Replacements in a minibinder against a DUF5666 protein

The target is a DUF5666 domain-containing protein from Terriglobia.

Target sequence: MRNKIVFALLVLGAAASVWAHHSTTAVFDVAKRVAVTGTLTKVDWVNPHIVVLVDAQGNHGNVDAWRFESNPPSWFRRVSVGRQDFAKAIGQTVVVEANPAKDGTLYGYLVRIKYQDGTSLEIVPEQSGKRETAAK

Starting binder sequence: SEEEREELLERLEEEYAYYEEKYLDAKDNYEYARDQLYGGEFIGDTPEQRERELARNPELKRKYERMYYKERYLYYYYRAKAAEVLAAYLRAQ

The two are predicted to dock like this:
């Protein structure tokens, strides 16, 4: 039983880990940060990454439909953050800070989400890039 | 011995955690697929919005249907495995 479990863990974990790792660093510019203000419209609470959808006002009356990728649901469970902590703001204005996609599309890696009540949810994985202070 | 028992309990705790994460991940996935098919407050779409989207893209509907049944099977499969481990843990206590 133990060897079968360890083997299954390694095979499944390795595949998931490789896929998630390549997507993060290949897609997002972790040295840059953008802030997007808009209406939270959807929360795709699903593996291998959750996705938060935000509609921001774009040019010429258009809507900029942003997607913000984040960690898997299991990562959030380990820090006592659930699906409802995001879904509570559906239909509300939020401010999202993210590492933008390198290809310039409306896509980012979620760093922080700030709610209307002034509270925020900070998501700071080791790969999200450093916040540079203006004083330094 | 007590040391052997403690080692077994630790292994069973790790095994349970593995199966629990698997069935919770599967649950997240089939609930997502269900919400894509029928709408839900957690994704922000009404049933009518989902019906319109899926009518425009029947291949997407079939994708979510396959996902729902697959992940639901995995949920019960891993949940049963976790229950077996829990039973072994309780016997070893």
């Amino acid at each position: 039983m133990r060897n079968k479990i360890v083997f299954a863990l390694l095979v499944l974990g390795a595949a998931a880990s490789v896929w998630a790792h390549h997507s993060t660093t290949a897609v997002f510019d972790v040295a840059k940060r953008v802030a997007v203000t808009g209406t939270l419209t959807k929360v795709d609470w699903v593996n291998p990454h959750i996705v938060v959808l935000v509609d921001a006002q774009g040019n010429h009356g258009n809507v900029d439909a942003w997607r913000f990728e984040s960690n898997p649901p299991s990562w959030f469970r380990r820090v006592s953050v659930g699906r409802q902590d995001f879904a509570k703001a559906i239909g509300q204005t939020v401010v999202v800070e993210a590492n933008p996609a390198k290809d310039g599309t409306l896509y980012g890696y979620l760093v922080r989400i700030k709610y209307q009540d002034g509270t925020s949810l900070e998501i700071v994985p080791e790969q999200s890039g450093k916040r540079e202070t203006a004083a330094k | 011995s007590e040391e052997e028992r403690e080692e077994l309990l630790e292994r069973l705790e790790e095994e349970y955690a593995y199966y629990e994460e698997k069935y919770l991940d599967a649950k997240d996935n089939y609930e997502y697929a269900r919400d894509q098919l029928y709408g839900g407050e957690f994704i922000g779409d009404t049933p009518e919005q989902r019906e319109r989207e899926l009518a425009r893209n029947p291949e997407l509907k079939r994708k979510y249907e396959r996902m729902y049944y697959k992940e639901r099977y995995l949920y019960y499969y891993y949940r049963a495995k976790a229950a077996e481990v829990l039973a072994a843990y309780l016997r070893a206590q």

All structures and binding effects here are computed estimates, untested by experiment.

Problem. The starting binder is our first template. Does Q36E+F42Y, in its first helix and the following loop, lose or gain affinity?

Solution. It gains predicted affinity and becomes the template. Q36 only grazes the target's D44, whereas E36 forms a salt bridge with target K42, plausibly outweighing repulsion from D44. Y42 keeps the phenylalanine's contacts with target R83 and A87 but loses Q84.

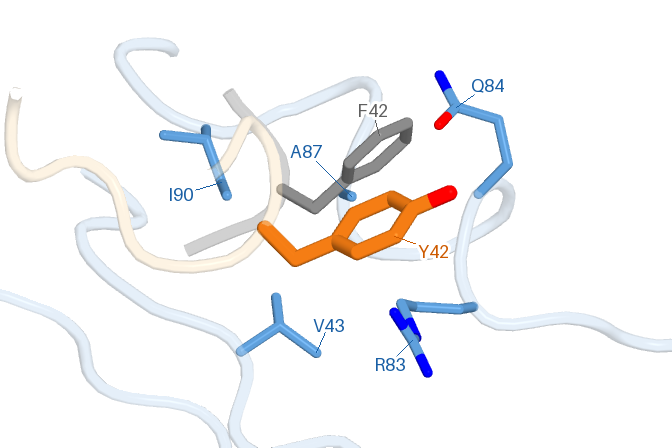
F42Y near target R83, Q84 and A87, with the old side chain gray, the new one orange and target residues blue. Each close-up shows one of several predicted models, with close polar atoms joined by dashes; the text goes by what most predictions agree on, which may be fewer bonds.

Problem. Would Y38N+E41H+G44R, spanning that helix and loop, hurt the binder's grip?

Solution. No, the modelled grip improves, and this becomes the template. Position 38 makes no lasting contact either way. E41 and G44 merely brush the target, but H41 rests against its K42 and R44 pairs with its acidic D55. The binder shifts: Y42 moves from target R83 to K42, while D35's salt bridge and R34's like-charge encounter with R83 both disappear. The loop's new hold may explain the gain.

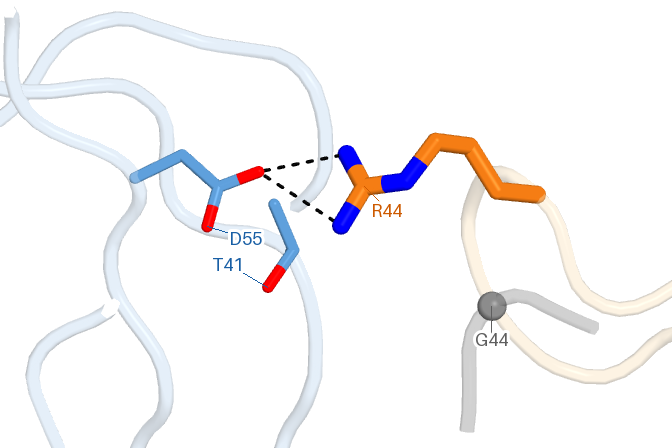
G44R near target T41 and D55, with the old binder laid onto the new pose.

Problem. How should E21V+N29Y, both in the first helix, rank against the template?

Solution. Far below it in predicted binding. E21 hydrogen-bonds to target S74 and pairs with R78; valine can do neither and only touches R77. Y29 trades the asparagine's hydrogen bonds with target N47 for contact with W45 and P73, and the binder shifts. The added nonpolar contact seems poor compensation.

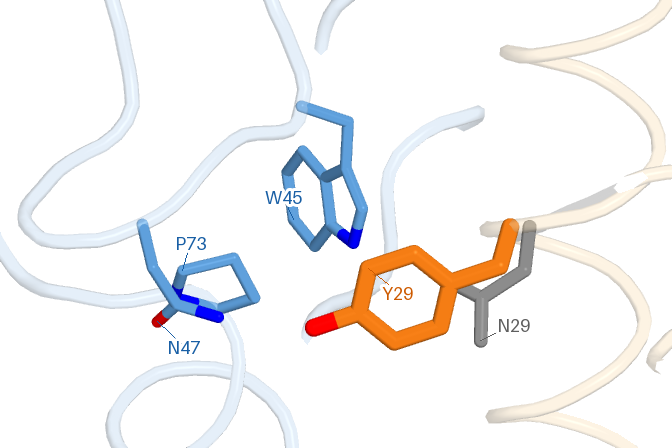
N29Y near target W45, N47 and P73, with the old binder laid onto the new pose.

Problem. Can you tell me whether Y16M+Y32R, also in the first helix, loses or gains affinity?

Solution. It loses a great deal of predicted affinity and has no reliable placement. Y16 has no steady contact, but Y32 lies against target D44 and V46. Arginine may be unable to replace that broad aromatic surface, even with an acid nearby.

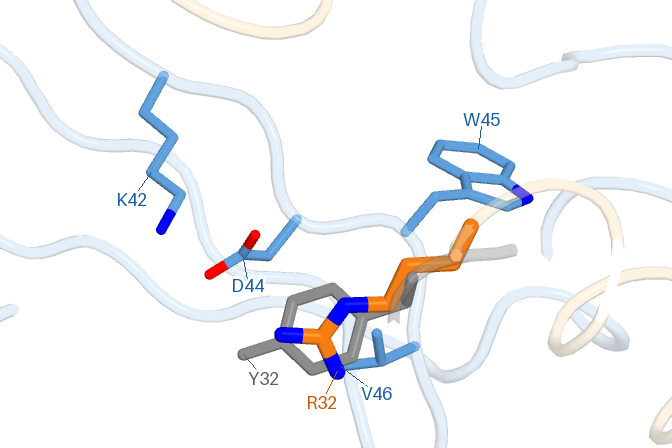
Y32R near target K42, D44, W45 and V46.

Problem. Would Y16M+A17P+Y18F, earlier in that helix, hurt the grip?

Solution. No, binding is expected to hold about steady, and the template stays. None of these positions engages the target steadily, before or after. Since Y16M is tolerated here, Y32R probably caused the previous loss.

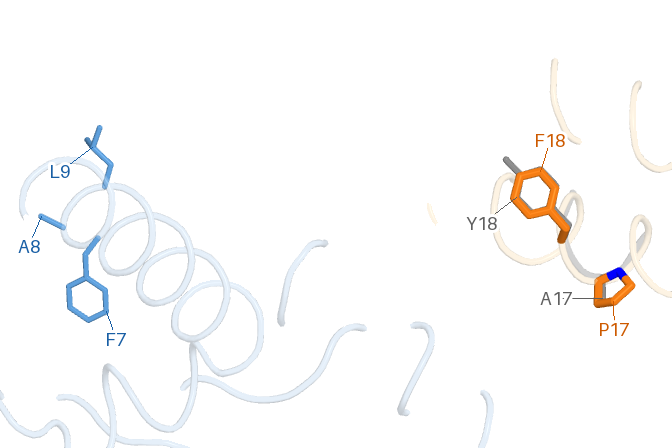
Y18F and A17P, shown with target F7, A8 and L9.

Problem. Where should the first-helix candidate E21K+E36Q rank?

Solution. Far below the template in predicted binding, with its position on the target uncertain. Lysine puts a positive charge where E21 pairs with target R78, and glutamine gives up the bridge to target K42. The starting binder docks with Q36, so the charge reversal is the likelier cause.

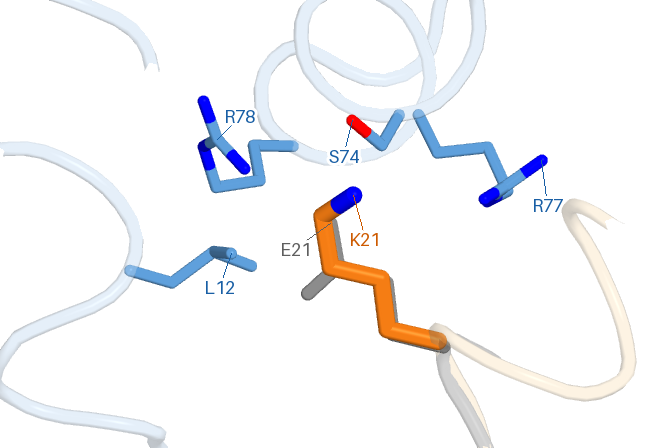
E21K near target S74, R77 and R78, with the candidate laid onto the template's pose.

Problem. Does A17E+D45E, in the first helix and the loop, lose or gain affinity?

Solution. It gains predicted affinity and becomes the template. Neither position holds a steady target contact before or after, so the contacts leave this unexplained.

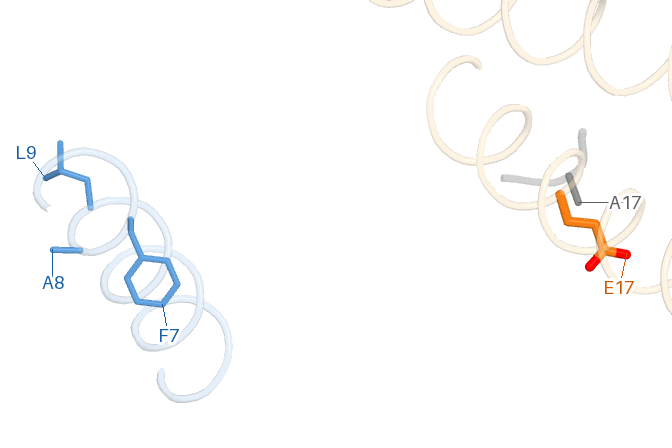
A17E, shown with target F7, A8 and L9.

Problem. Would E21D+N29Q+I43G, in the same helix and loop, hurt the grip?

Solution. Yes, the modelled grip weakens sharply. The shorter D21 pairs with target R77 and R78 but loses S74. Q29 keeps the hydrogen bond to target N47's backbone, though not to its side chain. G43 loses the isoleucine's contact and backbone hydrogen bond with target T41, and in the shifted pose D25 loses its bridge to R77. Side-chain length may matter as well as charge.

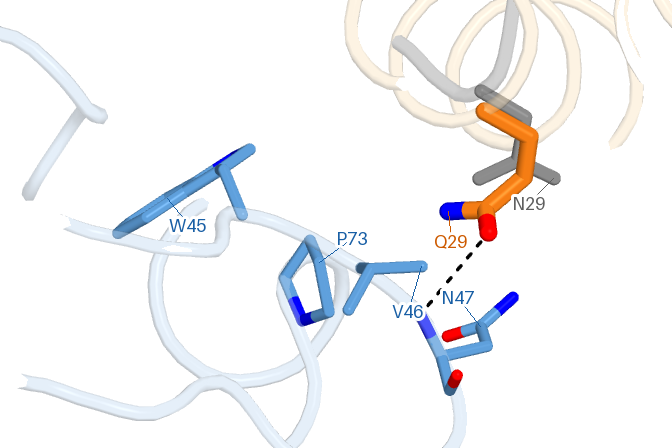
N29Q near target V46 and N47, with the old binder laid onto the new pose.

Problem. How should E21S+R44L, again in helix and loop, rank?

Solution. Far below the template in predicted binding. S21 loses hold of target S74 and R78. L44 gives up the bridge to target D55, instead touching I90 and G91 and taking over I43's backbone hydrogen bond with T41 as the pose shifts. These contacts apparently cannot make up for the lost charge pairs.

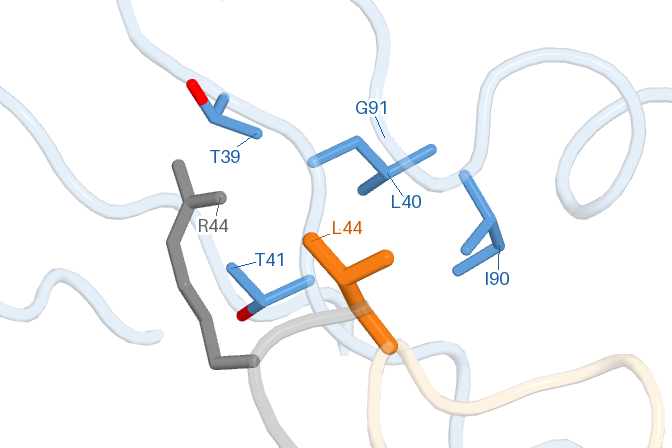
R44L near target T41, I90 and G91, with the old binder laid onto the new pose.

Problem. Would you tell me whether L24I+N29P, midway along the first helix, loses or gains affinity?

Solution. It loses heavily in the prediction, and no dependable complex emerges. L24 lies against target R77, where isoleucine may fit differently. Proline lacks the amide with which N29 bonds to target N47, and it could kink the helix.

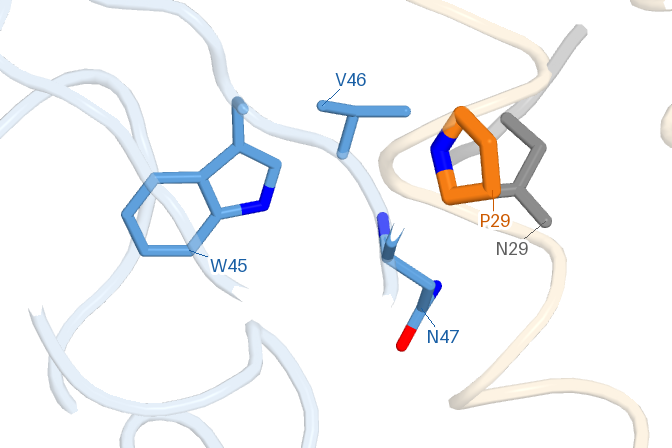
N29P near target W45, V46 and N47, with the candidate laid onto the template's pose.

Problem. Would D28L+N29L in the first helix, combined with M67E in the third, hurt the grip?

Solution. Yes, predicted binding falls steeply and the docking is uncertain. D28 touches target W45 and P73 while pairing with R77. Leucines can supply neither that salt bridge nor N29's hydrogen bonds, which probably matters more than changing M67, a residue that only skims target V46.

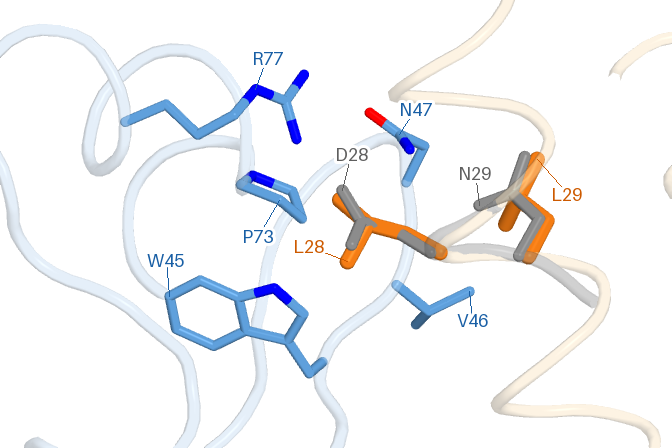
D28L and N29L near target W45, N47, P73 and R77, with the candidate laid onto the template's pose.

Problem. Where should E21R+L24G+D28E, along one face of the first helix, rank?

Solution. Far below the template in predicted binding, without a trustworthy pose. R21 would face the target's positive R78, glycine removes the side chain lying against target R77, and E28 lengthens the acid paired with it. Any of these could contribute.

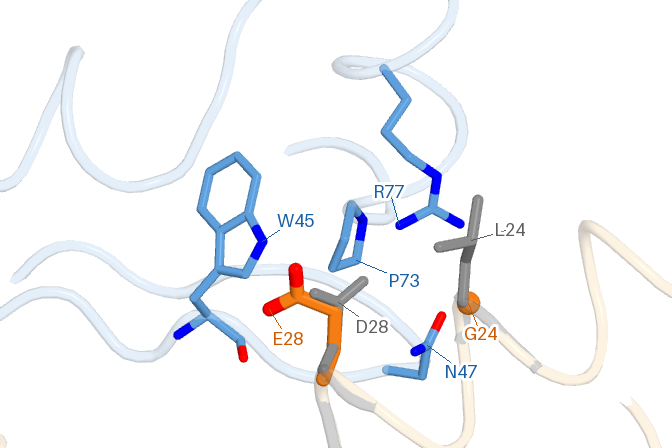
D28E and L24G near target W45, P73 and R77, with the candidate laid onto the template's pose.

Problem. Does the first-helix candidate D25A+E36L lose or gain affinity?

Solution. It loses much of its predicted affinity and cannot be placed with confidence. D25 meets target N47 and pairs with R77, while E36 pairs with target K42. Nonpolar replacements remove both salt bridges, a likely reason.

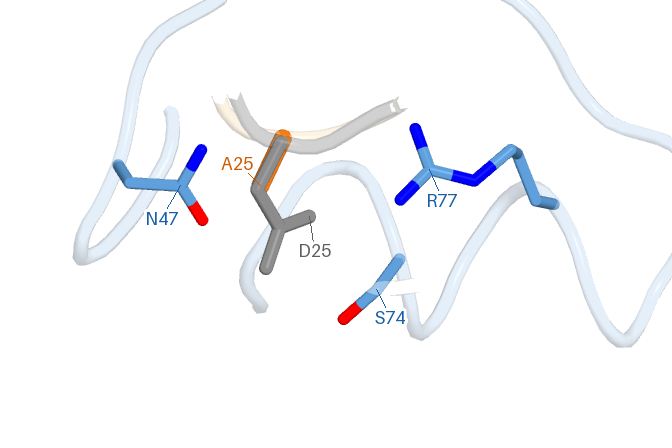
D25A near target N47, S74 and R77, with the candidate laid onto the template's pose.

Problem. Would I43K+R44A, neighbors in the loop, hurt the grip?

Solution. Yes, the computed grip weakens greatly. Both positions let go of target T41, as does Y42, and the bridge to target D55 disappears. K43 only grazes target I90. The shifted binder gains a bridge from E31 to target R83, apparently too little to replace the loop's hold.

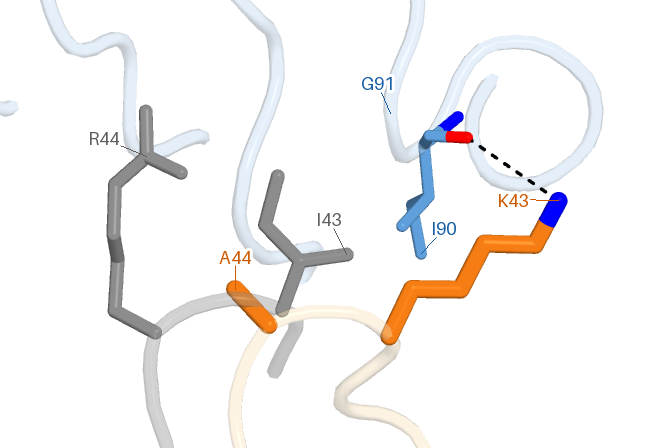
I43K and R44A near target I90 and G91, with the old binder laid onto the new pose.

Problem. How should R44P+Q49E+A83E, in the loop, second helix and third helix respectively, rank?

Solution. Below the template in predicted binding. P44 loses the arginine's contacts with target T41 and D55, and Y42 also leaves T41. Positions 49 and 83 have no steady contact either way, which points to R44P without isolating it.

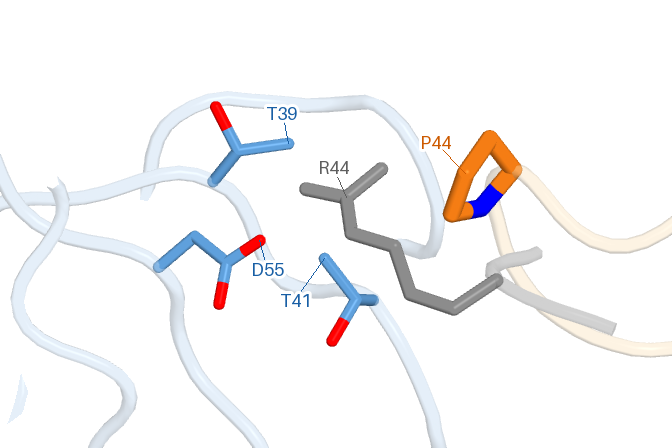
R44P near target T39, T41 and D55.

Problem. Can you say whether L24I+D28K+Y42G, in the first helix and loop, loses or gains affinity?

Solution. It suffers a large predicted loss, with no convincing pose. K28 would probably repel target R77, the aspartate's partner, while I24 reshapes the contact with that same arginine. G42 removes the ring lying against target T41 and K42.

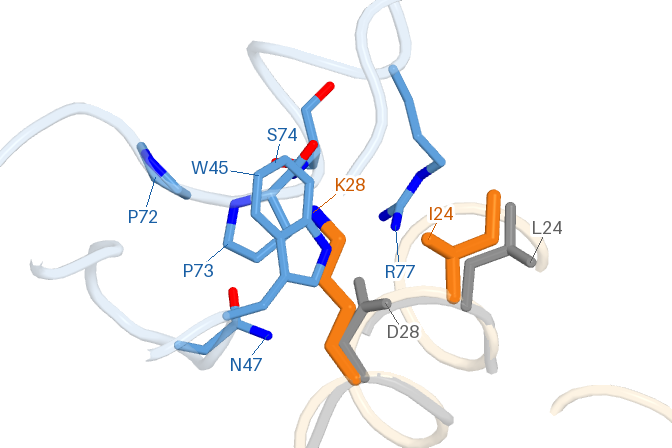
D28K and L24I near target W45, P73 and R77, with the candidate laid onto the template's pose.

Problem. Would D25T+D28Y, a turn apart in the first helix, hurt the grip?

Solution. Yes, binding is expected to weaken severely, and the placement is unreliable. Both aspartates pair with target R77. Neither replacement is charged, and tyrosine may also crowd target W45 and P73.

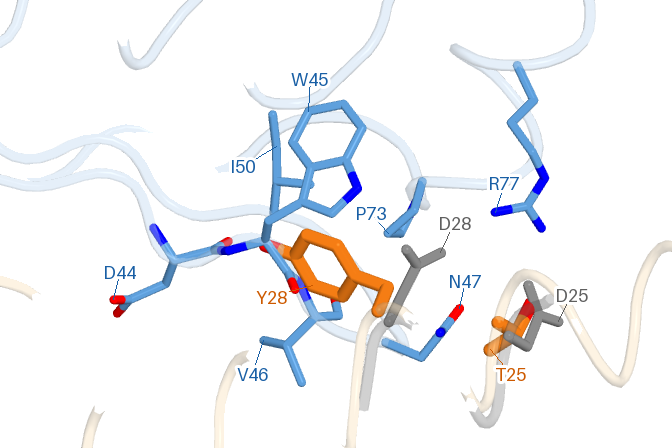
D28Y and D25T near target W45, N47, P73 and R77, with the candidate laid onto the template's pose.

The best design is the template carrying A17E+Q36E+Y38N+E41H+F42Y+G44R+D45E. It is predicted to bind far better than the start, with a confidently modelled interface.

Final binder sequence: SEEEREELLERLEEEYEYYEEKYLDAKDNYEYARDELNGGHYIRETPEQRERELARNPELKRKYERMYYKERYLYYYYRAKAAEVLAAYLRAQ

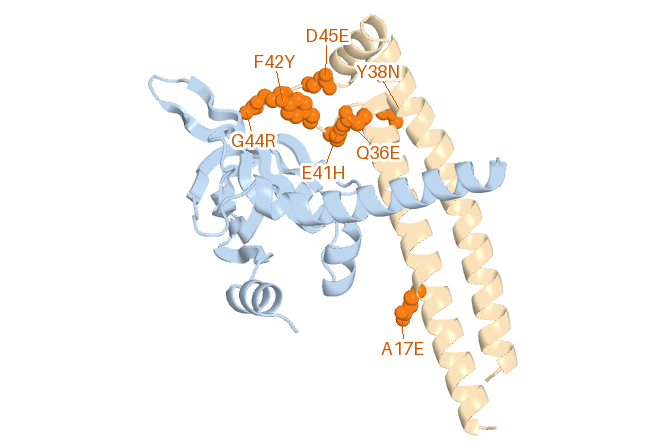
The final complex, with the target pale blue, the binder pale orange and side chains that differ from the start as orange spheres.

What does this target want? Most evidence comes from combined replacements, so individual roles are inferred. The predictions favor an acidic helix face: binder E21 against target S74 and R78, with D25 and D28 against R77. They also favor a leucine at 24 beside target R77, a short amide at 29 for target N47, and an aromatic ring at 32 over target D44 and V46. Further along, the binder's D35 and E36 pair with target R83 and K42 in the final model.

In the loop, the predictions favor H41 and Y42 against target K42, I43 with its backbone bonded to target T41, and an arginine at 44 reaching target D55. They disfavor positive charges facing target R77 and R78, nonpolar substitutes for the polar anchors, and stripping side chains from the loop. Even lengthening or shortening an anchor appears only in candidates predicted to bind far worse, whereas binder positions 16 to 18 tolerate varied chemistry.